# Exploring a minibinder for bacterial methionine synthase

The target is bacterial methionine synthase: MKSREERSSEFEAALLALDRLEAARLLTDEGDERHVTARIEQDVVPAMERLGRLWEDGRVSLSQVYMSGRICEELVGRLLPQHAEPSGGDARIGLAVLEDRHILGKRMVAATLTASGHPFFDYGSVNAETLVERVEADGVELLLVSTLMLNSALRVAKVREGLDRLGRPVRLIVGGAPFRLEPELWRETGADAMCRNASEVVSLIDRFSGGGR

The starting binder is: MNLSLRVFKKDDKYFIEFYDHDKNESSTLEISESDAKEILEEYQDMGLSPEELLAKASGLFFF

This is the structural model for those sequences.
Amino acid sequence: MKSREERSSEFEAALLALDRLEAARLLTDEGDERHVTARIEQDVVPAMERLGRLWEDGRVSLSQVYMSGRICEELVGRLLPQHAEPSGGDARIGLAVLEDRHILGKRMVAATLTASGHPFFDYGSVNAETLVERVEADGVELLLVSTLMLNSALRVAKVREGLDRLGRPVRLIVGGAPFRLEPELWRETGADAMCRNASEVVSLIDRFSGGGR
Amino acid sequence: MNLSLRVFKKDDKYFIEFYDHDKNESSTLEISESDAKEILEEYQDMGLSPEELLAKASGLFFF
Repeated sequence: MKSREERSSEFEAALLALDRLEAARLLTDEGDERHVTARIEQDVVPAMERLGRLWEDGRVSLSQVYMSGRICEELVGRLLPQHAEPSGGDARIGLAVLEDRHILGKRMVAATLTASGHPFFDYGSVNAETLVERVEADGVELLLVSTLMLNSALRVAKVREGLDRLGRPVRLIVGGAPFRLEPELWRETGADAMCRNASEVVSLIDRFSGGGR
Repeated sequence: MNLSLRVFKKDDKYFIEFYDHDKNESSTLEISESDAKEILEEYQDMGLSPEELLAKASGLFFF
């Protein structure tokens, strides 16, 4: 059996060669019993992180990082489940992308919540004002916000302001590139925590729901 | 980051080029025709900036 590092290195090499068939083959190996979200977090994400470091070191070009990322976006988009049935009703968790066009991070969290049996409202991509209105209307107690661009991440402060006006506690958890690259940003925007990936989100939810069940 | 992007055809091959205005550096890479068309749709038709295109593709932060 190949180690996680060996699989990620092979996947990285396929990306740099722009070899979609090989990259897809490595992620869809019939002998791989891992859940699709685990395969993405263990093989795809580390490969892209290594490519980013190689770019910082001048060892790969920005065009190589970009094209590798497009291949990953395509593959991840095909591997993640299409929208599951909405799980609203009794849900106390809301999930959204804040004013961004990128939804794969949200889809990763949605897939992980579904696999873990946590009901949630999926708000798609919305602005801060609309998001607060939906949180209020649906009785959301934990709001998960994914971001891509710095401008969107900064607008989390507007979400915080709106949530504070609701007169009840709503926990605000954020994620995405801006919050991973700037460790203090989640605190500065007023979020209650930052999660690096979907697995961390599920762990945090278990703590907020009382953990003792 | 301050980027320009172009997609172009030369000698029946397609290329992508990012130009980094802060560093005055460019990178050019041969790509498929289908990739060129999809990138141009996102860049020109949908109006995504070069910075948005790169961020969308970076994939490093799946949350």

Every structure and binding outcome here is a computational prediction, not a measurement.

## Round 1: Leu60Ile

Binder Leu60, in the tail loop, has no steady target contact. True or false: Leu60Ile would outperform the starting design.

Result: False, the two are predicted to tie.

Ile60 reaches target Leu104, apparently too small a gain to matter.

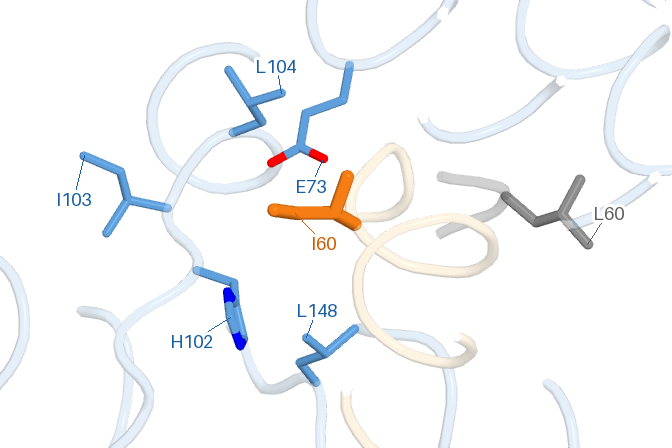
Leu60Ile near target His102, Leu104 and Leu148, with the old side chain gray, the new one orange and target residues blue. The close-ups each come from a single predicted structure, whose polar contacts are dashed; some don't hold up in repeat predictions, and the text doesn't count them.

## Round 2: Leu60Phe

Would putting a ring in place of the idle Leu60 give a better binder?

Result: No, a computed equivalent.

Phe60 meets target Cys72, Glu73, Val76, His102 and Leu104 and forms a backbone hydrogen bond with Gly105. Binder Ala55 loses target Met149, which may offset the gain.

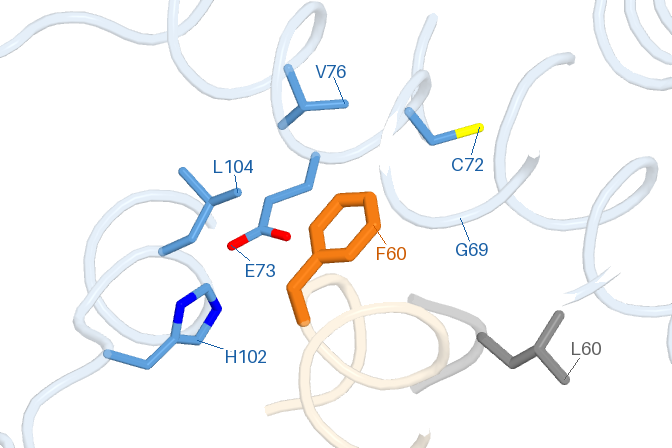
Leu60Phe near target Cys72, Glu73, Val76 and Leu104.

## Round 3: Phe62Met

Further along the tail, binder Phe62 rests on target Val45. Does Phe62Met send binding up or down, or leave it flat?

Result: Flat, in the model.

Methionine keeps that contact, suggesting a flexible hydrophobic chain can stand in for the ring.

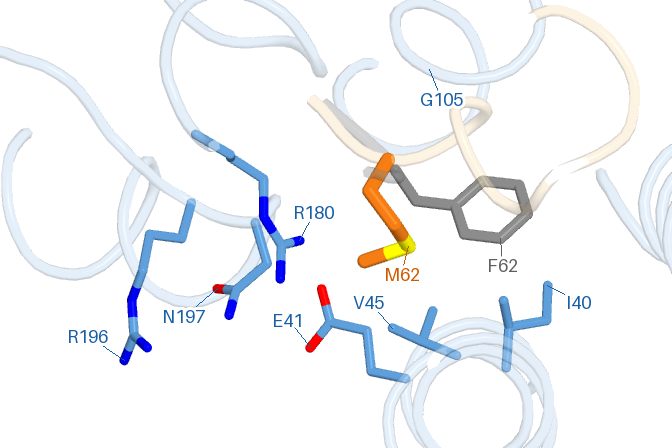
Phe62Met near target Val45 and Arg180.

## Round 4: Leu60Gly

This replacement removes the unengaged Leu60 side chain altogether. True or false: it weakens binding.

Result: False, predicted binding strengthens, and this becomes the working design.

Gly60 forms a backbone hydrogen bond with target Gly105, and binder Phe63 gains one with target Gly176. Phe60 also bonded to Gly105, so the advantage probably lies in glycine's small size and flexibility, which may let the tail settle.

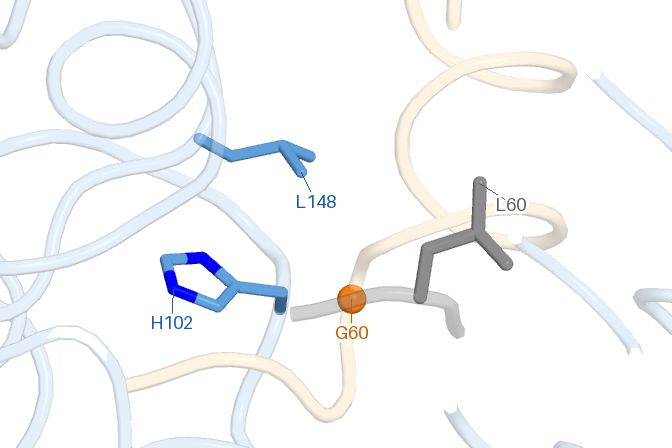
Leu60Gly near target His102 and Leu148.

## Round 5: Ile16Tyr

Ile16, on the binder's second strand, lies against target Tyr66 and Met67. Is Ile16Tyr a poorer binder than the working design?

Result: Yes, it is predicted to be far poorer.

Tyr16 touches target Ser63 and Tyr66 but loses Met67, while binder Ser27 and Leu29 each lose a contact. The ring likely crowds the sheet against the target helix.

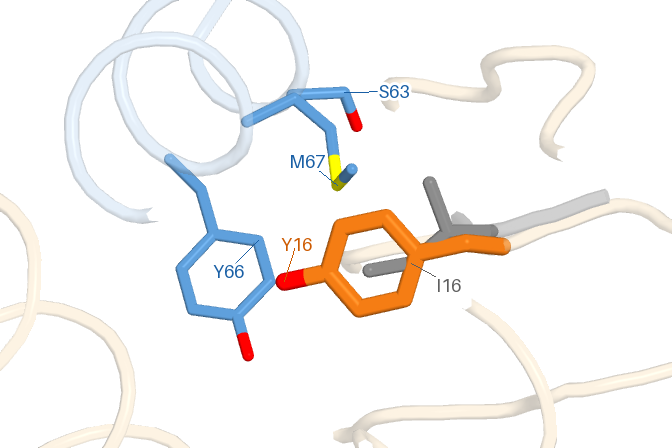
Ile16Tyr near target Ser63, Tyr66 and Met67.

## Round 6: Ile16Val/Asn24Asp/Gly60Val

Binder Ile16 touches target Tyr66 and Met67, Asn24 has no steady partner, and Gly60 bonds to target Gly105. Would you expect these replacements to loosen the hold?

Result: Yes, the modelled hold loosens.

Val16 keeps only Met67, and Asp24 stays unengaged. Val60 retains its bond and adds target Leu104, but binder Phe61 loses target Val45. A stiffer tail is a plausible, unisolated cause.

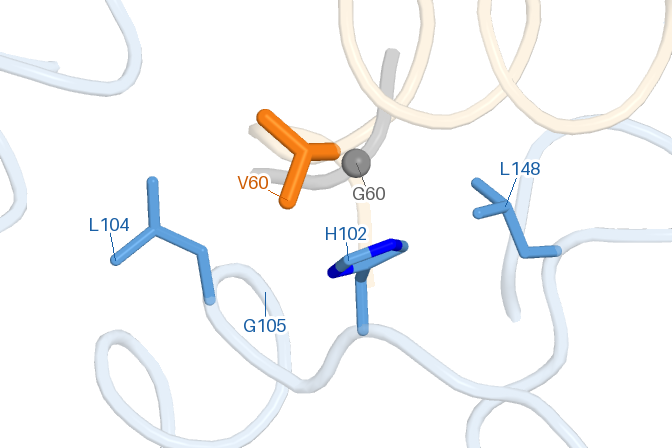
Gly60Val near target His102, Leu104 and Gly105.

## Round 7: Lys23Tyr/Ile39Glu/Leu53Asp

Binder Lys23 grazes target Trp55. Ile39 and Leu53, on the binder's two helices, both lean on target Tyr66, with Ile39 also touching Arg70. True or false: this variant would beat the working design.

Result: False, it is predicted to fall far behind.

No reliable bound arrangement emerges, so its contacts are unknown. Two acids may be intolerable in the hydrophobic patch around Tyr66.

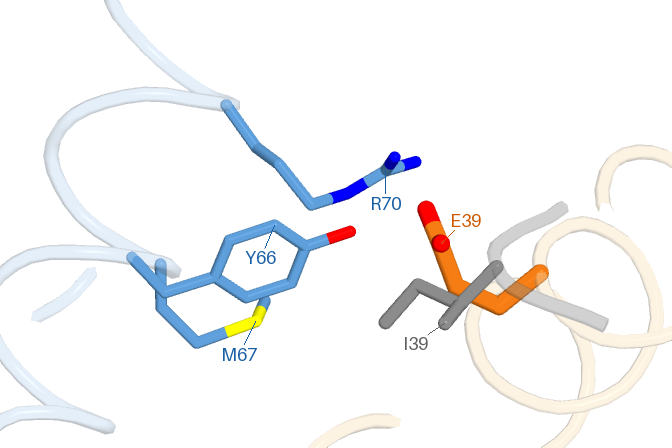
Ile39Glu overlaid on the earlier pose, near target Tyr66, Met67 and Arg70.

## Round 8: Ile16Val

This trims one carbon from the binder residue touching target Tyr66 and Met67. Would ordering it get you a better binder?

Result: No, an equivalent one by prediction.

Val16 holds Met67 and releases Tyr66 at no evident cost. That points toward the other replacements in round 6.

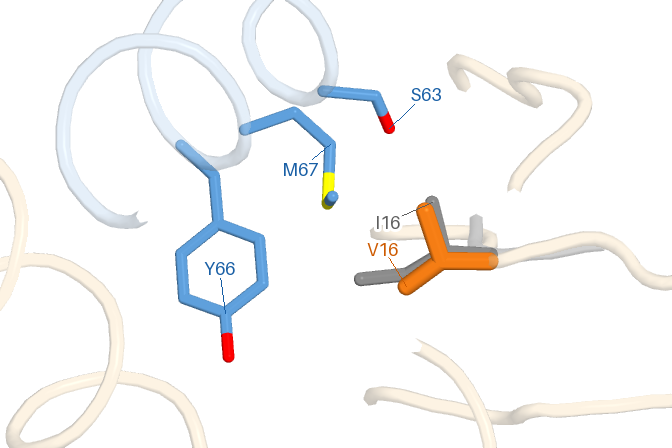
Ile16Val near target Ser63, Tyr66 and Met67.

## Round 9: Glu30Arg/Leu53Arg/Phe62Tyr

Binder Glu30 brushes target Leu18, Leu53 sits on target Tyr66, and Phe62 now contacts target Val45 and Arg180. Does binding go up, go down or stay flat?

Result: Down, and the predicted drop is large.

Arg30 remains peripheral, Arg53 hydrogen-bonds to Tyr66, and Tyr62 loses Val45. Binder Phe63 also loses its bond to target Ser146. Polar groups at two hydrophobic sites may share the blame.

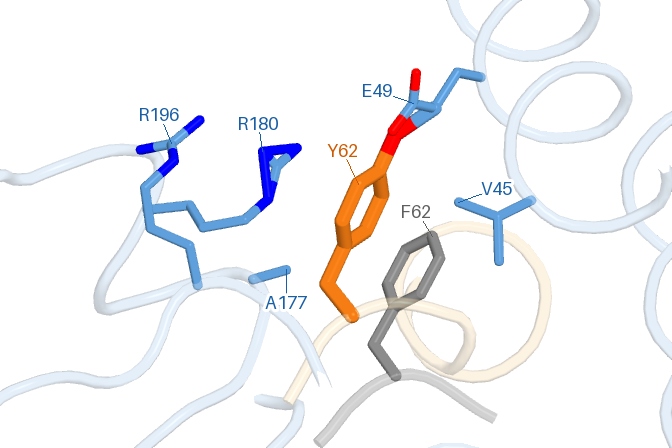
Phe62Tyr near target Val45, Glu49 and Arg180.

## Round 10: Leu54Phe

Leu54, in the binder's second helix, nestles against target Leu62 and Tyr66. True or false: Leu54Phe makes a weaker binder.

Result: False; computed binding barely shifts.

Phe54 keeps both partners and adds target Trp55 and Val65. There seems to be room for a ring, but no reward.

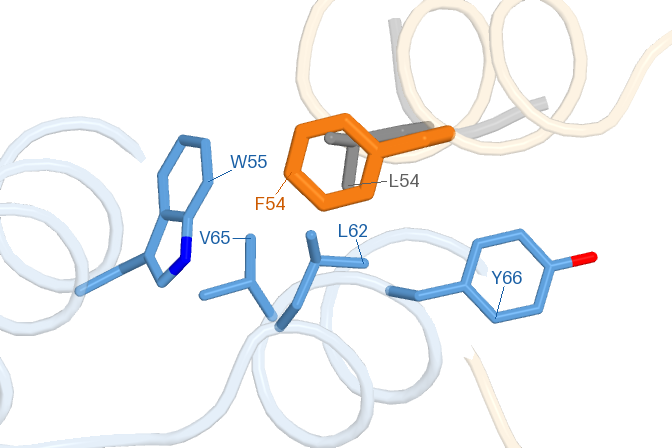
Leu54Phe near target Trp55, Leu62, Val65 and Tyr66.

## Round 11: Ile16Val/Ser58Arg/Gly59Phe

Binder Ile16 contacts target Tyr66 and Met67. In the second helix, Ser58 only skims target Met48, Val65 and Gly69, and Gly59 skims target Leu148. Is this variant a poorer binder?

Result: No, it is predicted to be better and becomes the working design.

Val16 keeps Met67, Arg58 lies along target Trp55 and Val65, and Phe59 reaches target Ala177. Since Ile16Val alone was neutral, the gain probably comes from filling space at 58, 59 or both.

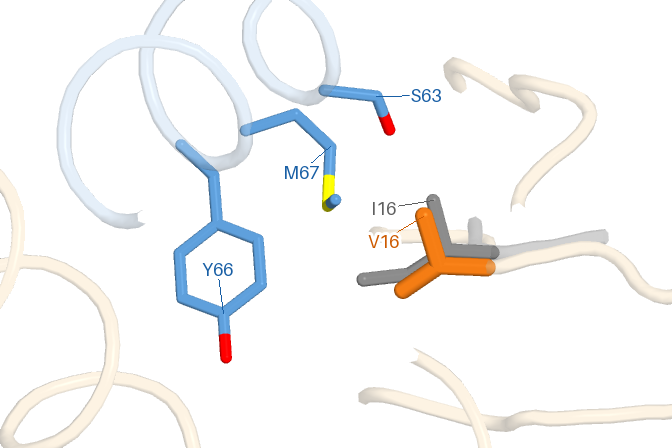
Ile16Val near target Ser63, Tyr66 and Met67.

## Round 12: Glu38Arg/Glu42Arg/Leu48Phe

Binder Glu38 and Glu42, on the first helix, form salt bridges with target Arg70, though Glu38 also sits near target Glu74. Binder Leu48 touches target Arg101. Would these replacements loosen the hold?

Result: Yes, it is expected to loosen.

Arg38 pairs with Glu74 but approaches target Arg20, Arg42 faces Arg70, and Phe48 keeps Arg101. Trading both Arg70 bridges for repulsion is the likeliest explanation.

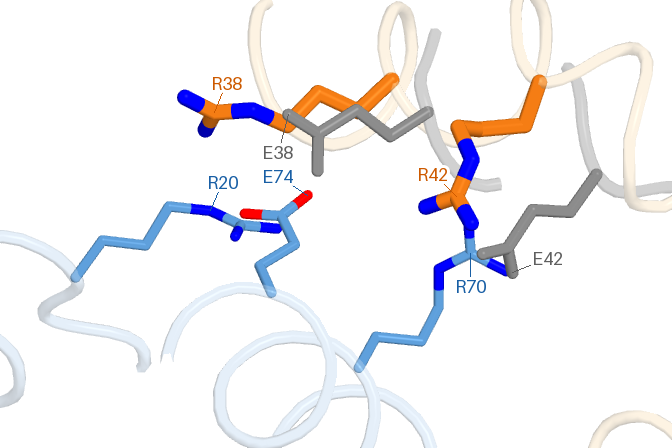
Glu38Arg and Glu42Arg near target Arg20, Arg70 and Glu74.

## Round 13: Glu51Ser/Glu52Asp/Arg58Ile

Binder Glu51 grazes target Met149, Glu52 rests on it, and Arg58 spans target Trp55 and Val65. True or false: this variant would outperform the working design.

Result: False, it is predicted to underperform.

Ser51 has no steady contact, Asp52 keeps Met149, and Ile58 loses Trp55. Binder Met46 and Leu48 also release target Arg101. Either loss could contribute.

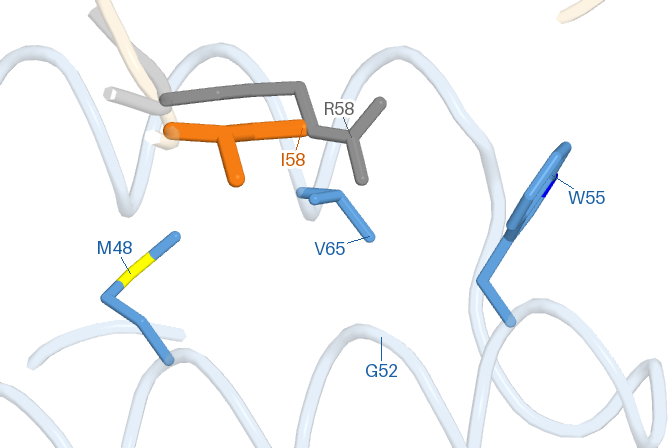
Arg58Ile near target Trp55 and Val65.

## Round 14: Glu42Asp

Binder Glu42 pairs with target Arg70. Would a shorter acid give a better binder?

Result: No, the model rates them alike.

Asp42 preserves the salt bridge, so charge seems to matter more than length.

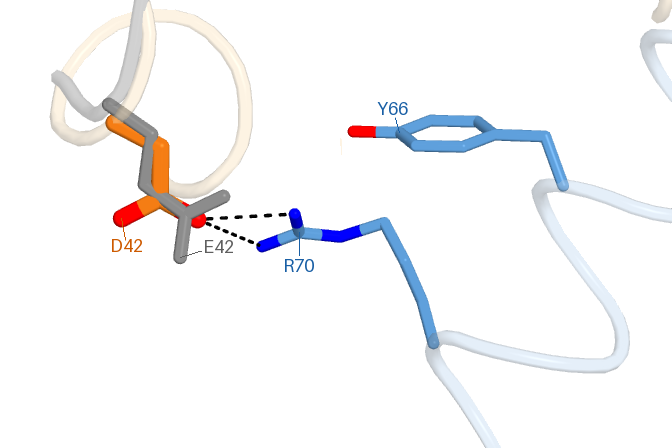
Glu42Asp near target Tyr66 and Arg70.

## Round 15: Glu51Ile/Ala55Pro/Phe61Leu

Binder Glu51 brushes target Met149, and Ala55 touches target Leu148 and Met149. Binder Phe61 sits among target Val44, Val45, Met48, Cys72, Val76 and Leu104. Is the effect on binding up, down or flat?

Result: Sharply down, by prediction.

Ile51 makes no steady contact, Pro55 keeps only Leu148, and Leu61 merely skims target Met48 and Arg180. The vacated pocket could be responsible, as could proline distorting the helix.

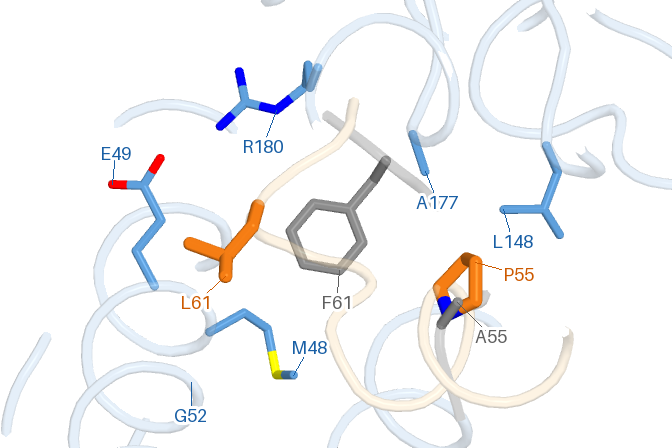
Phe61Leu and Ala55Pro near target Met48, Leu148 and Arg180.

## Round 16: Phe63Ala

The binder's terminal Phe63 lies among target residues including Val109, Leu144, Val145, Val174 and Val201, and its backbone bonds to Ser146 and Gly176. True or false: Phe63Ala weakens binding.

Result: False; predicted binding hardly changes.

Ala63 keeps the Gly176 bond and touches target Asn197 and Ala198. The contacts do not explain why losing so much packing costs so little.

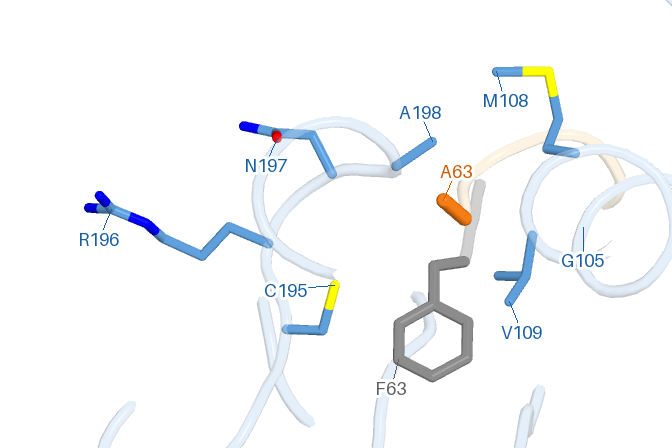
Phe63Ala near target Val109, Asn197 and Ala198.

## Round 17: Phe63Lys

Binder Phe63 occupies that same largely hydrophobic pocket. Is Phe63Lys a poorer binder?

Result: Yes, far poorer in the model.

Lys63 touches target Val109 and Gly175 and hydrogen-bonds to the Val145 backbone, but the Ser146 and Gly176 bonds disappear. Since alanine is tolerated, burying a charge is a likelier problem than losing the ring.

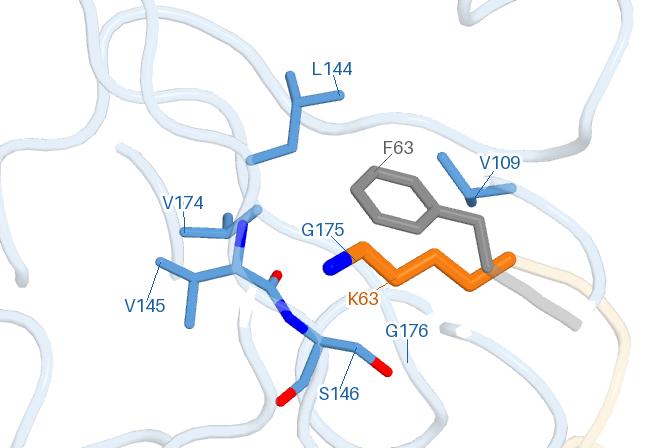
Phe63Lys near target Val109, Val145 and Gly175.

## What this target wants

The best design, from round 11, carries Ile16Val/Ser58Arg/Gly59Phe/Leu60Gly and is predicted to bind far better than the start: MNLSLRVFKKDDKYFVEFYDHDKNESSTLEISESDAKEILEEYQDMGLSPEELLAKARFGFFF

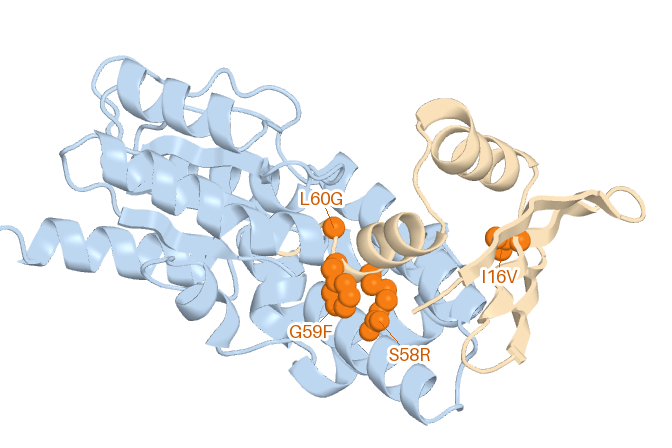
The final complex, with the target pale blue, the binder pale orange and the changed side chains as orange spheres.

The predictions favor hydrophobic binder residues at 16, 39, 53 and 54 around target Leu62, Tyr66 and Met67, with isoleucine or valine at 16. They favor acids at binder 38 and 42 facing target Arg70, and the Arg58/Phe59 pair reaching target Trp55, Val65 and Ala177.

In the binder's tail, they favor glycine at 60, phenylalanine in the pocket at 61, phenylalanine or methionine at 62, and a nonpolar residue at 63. Avoid tyrosine at 16 and lysine at 63. On the less direct evidence of combined replacements, also avoid charges at 39 and 53, arginines facing target Arg70, and proline at 55.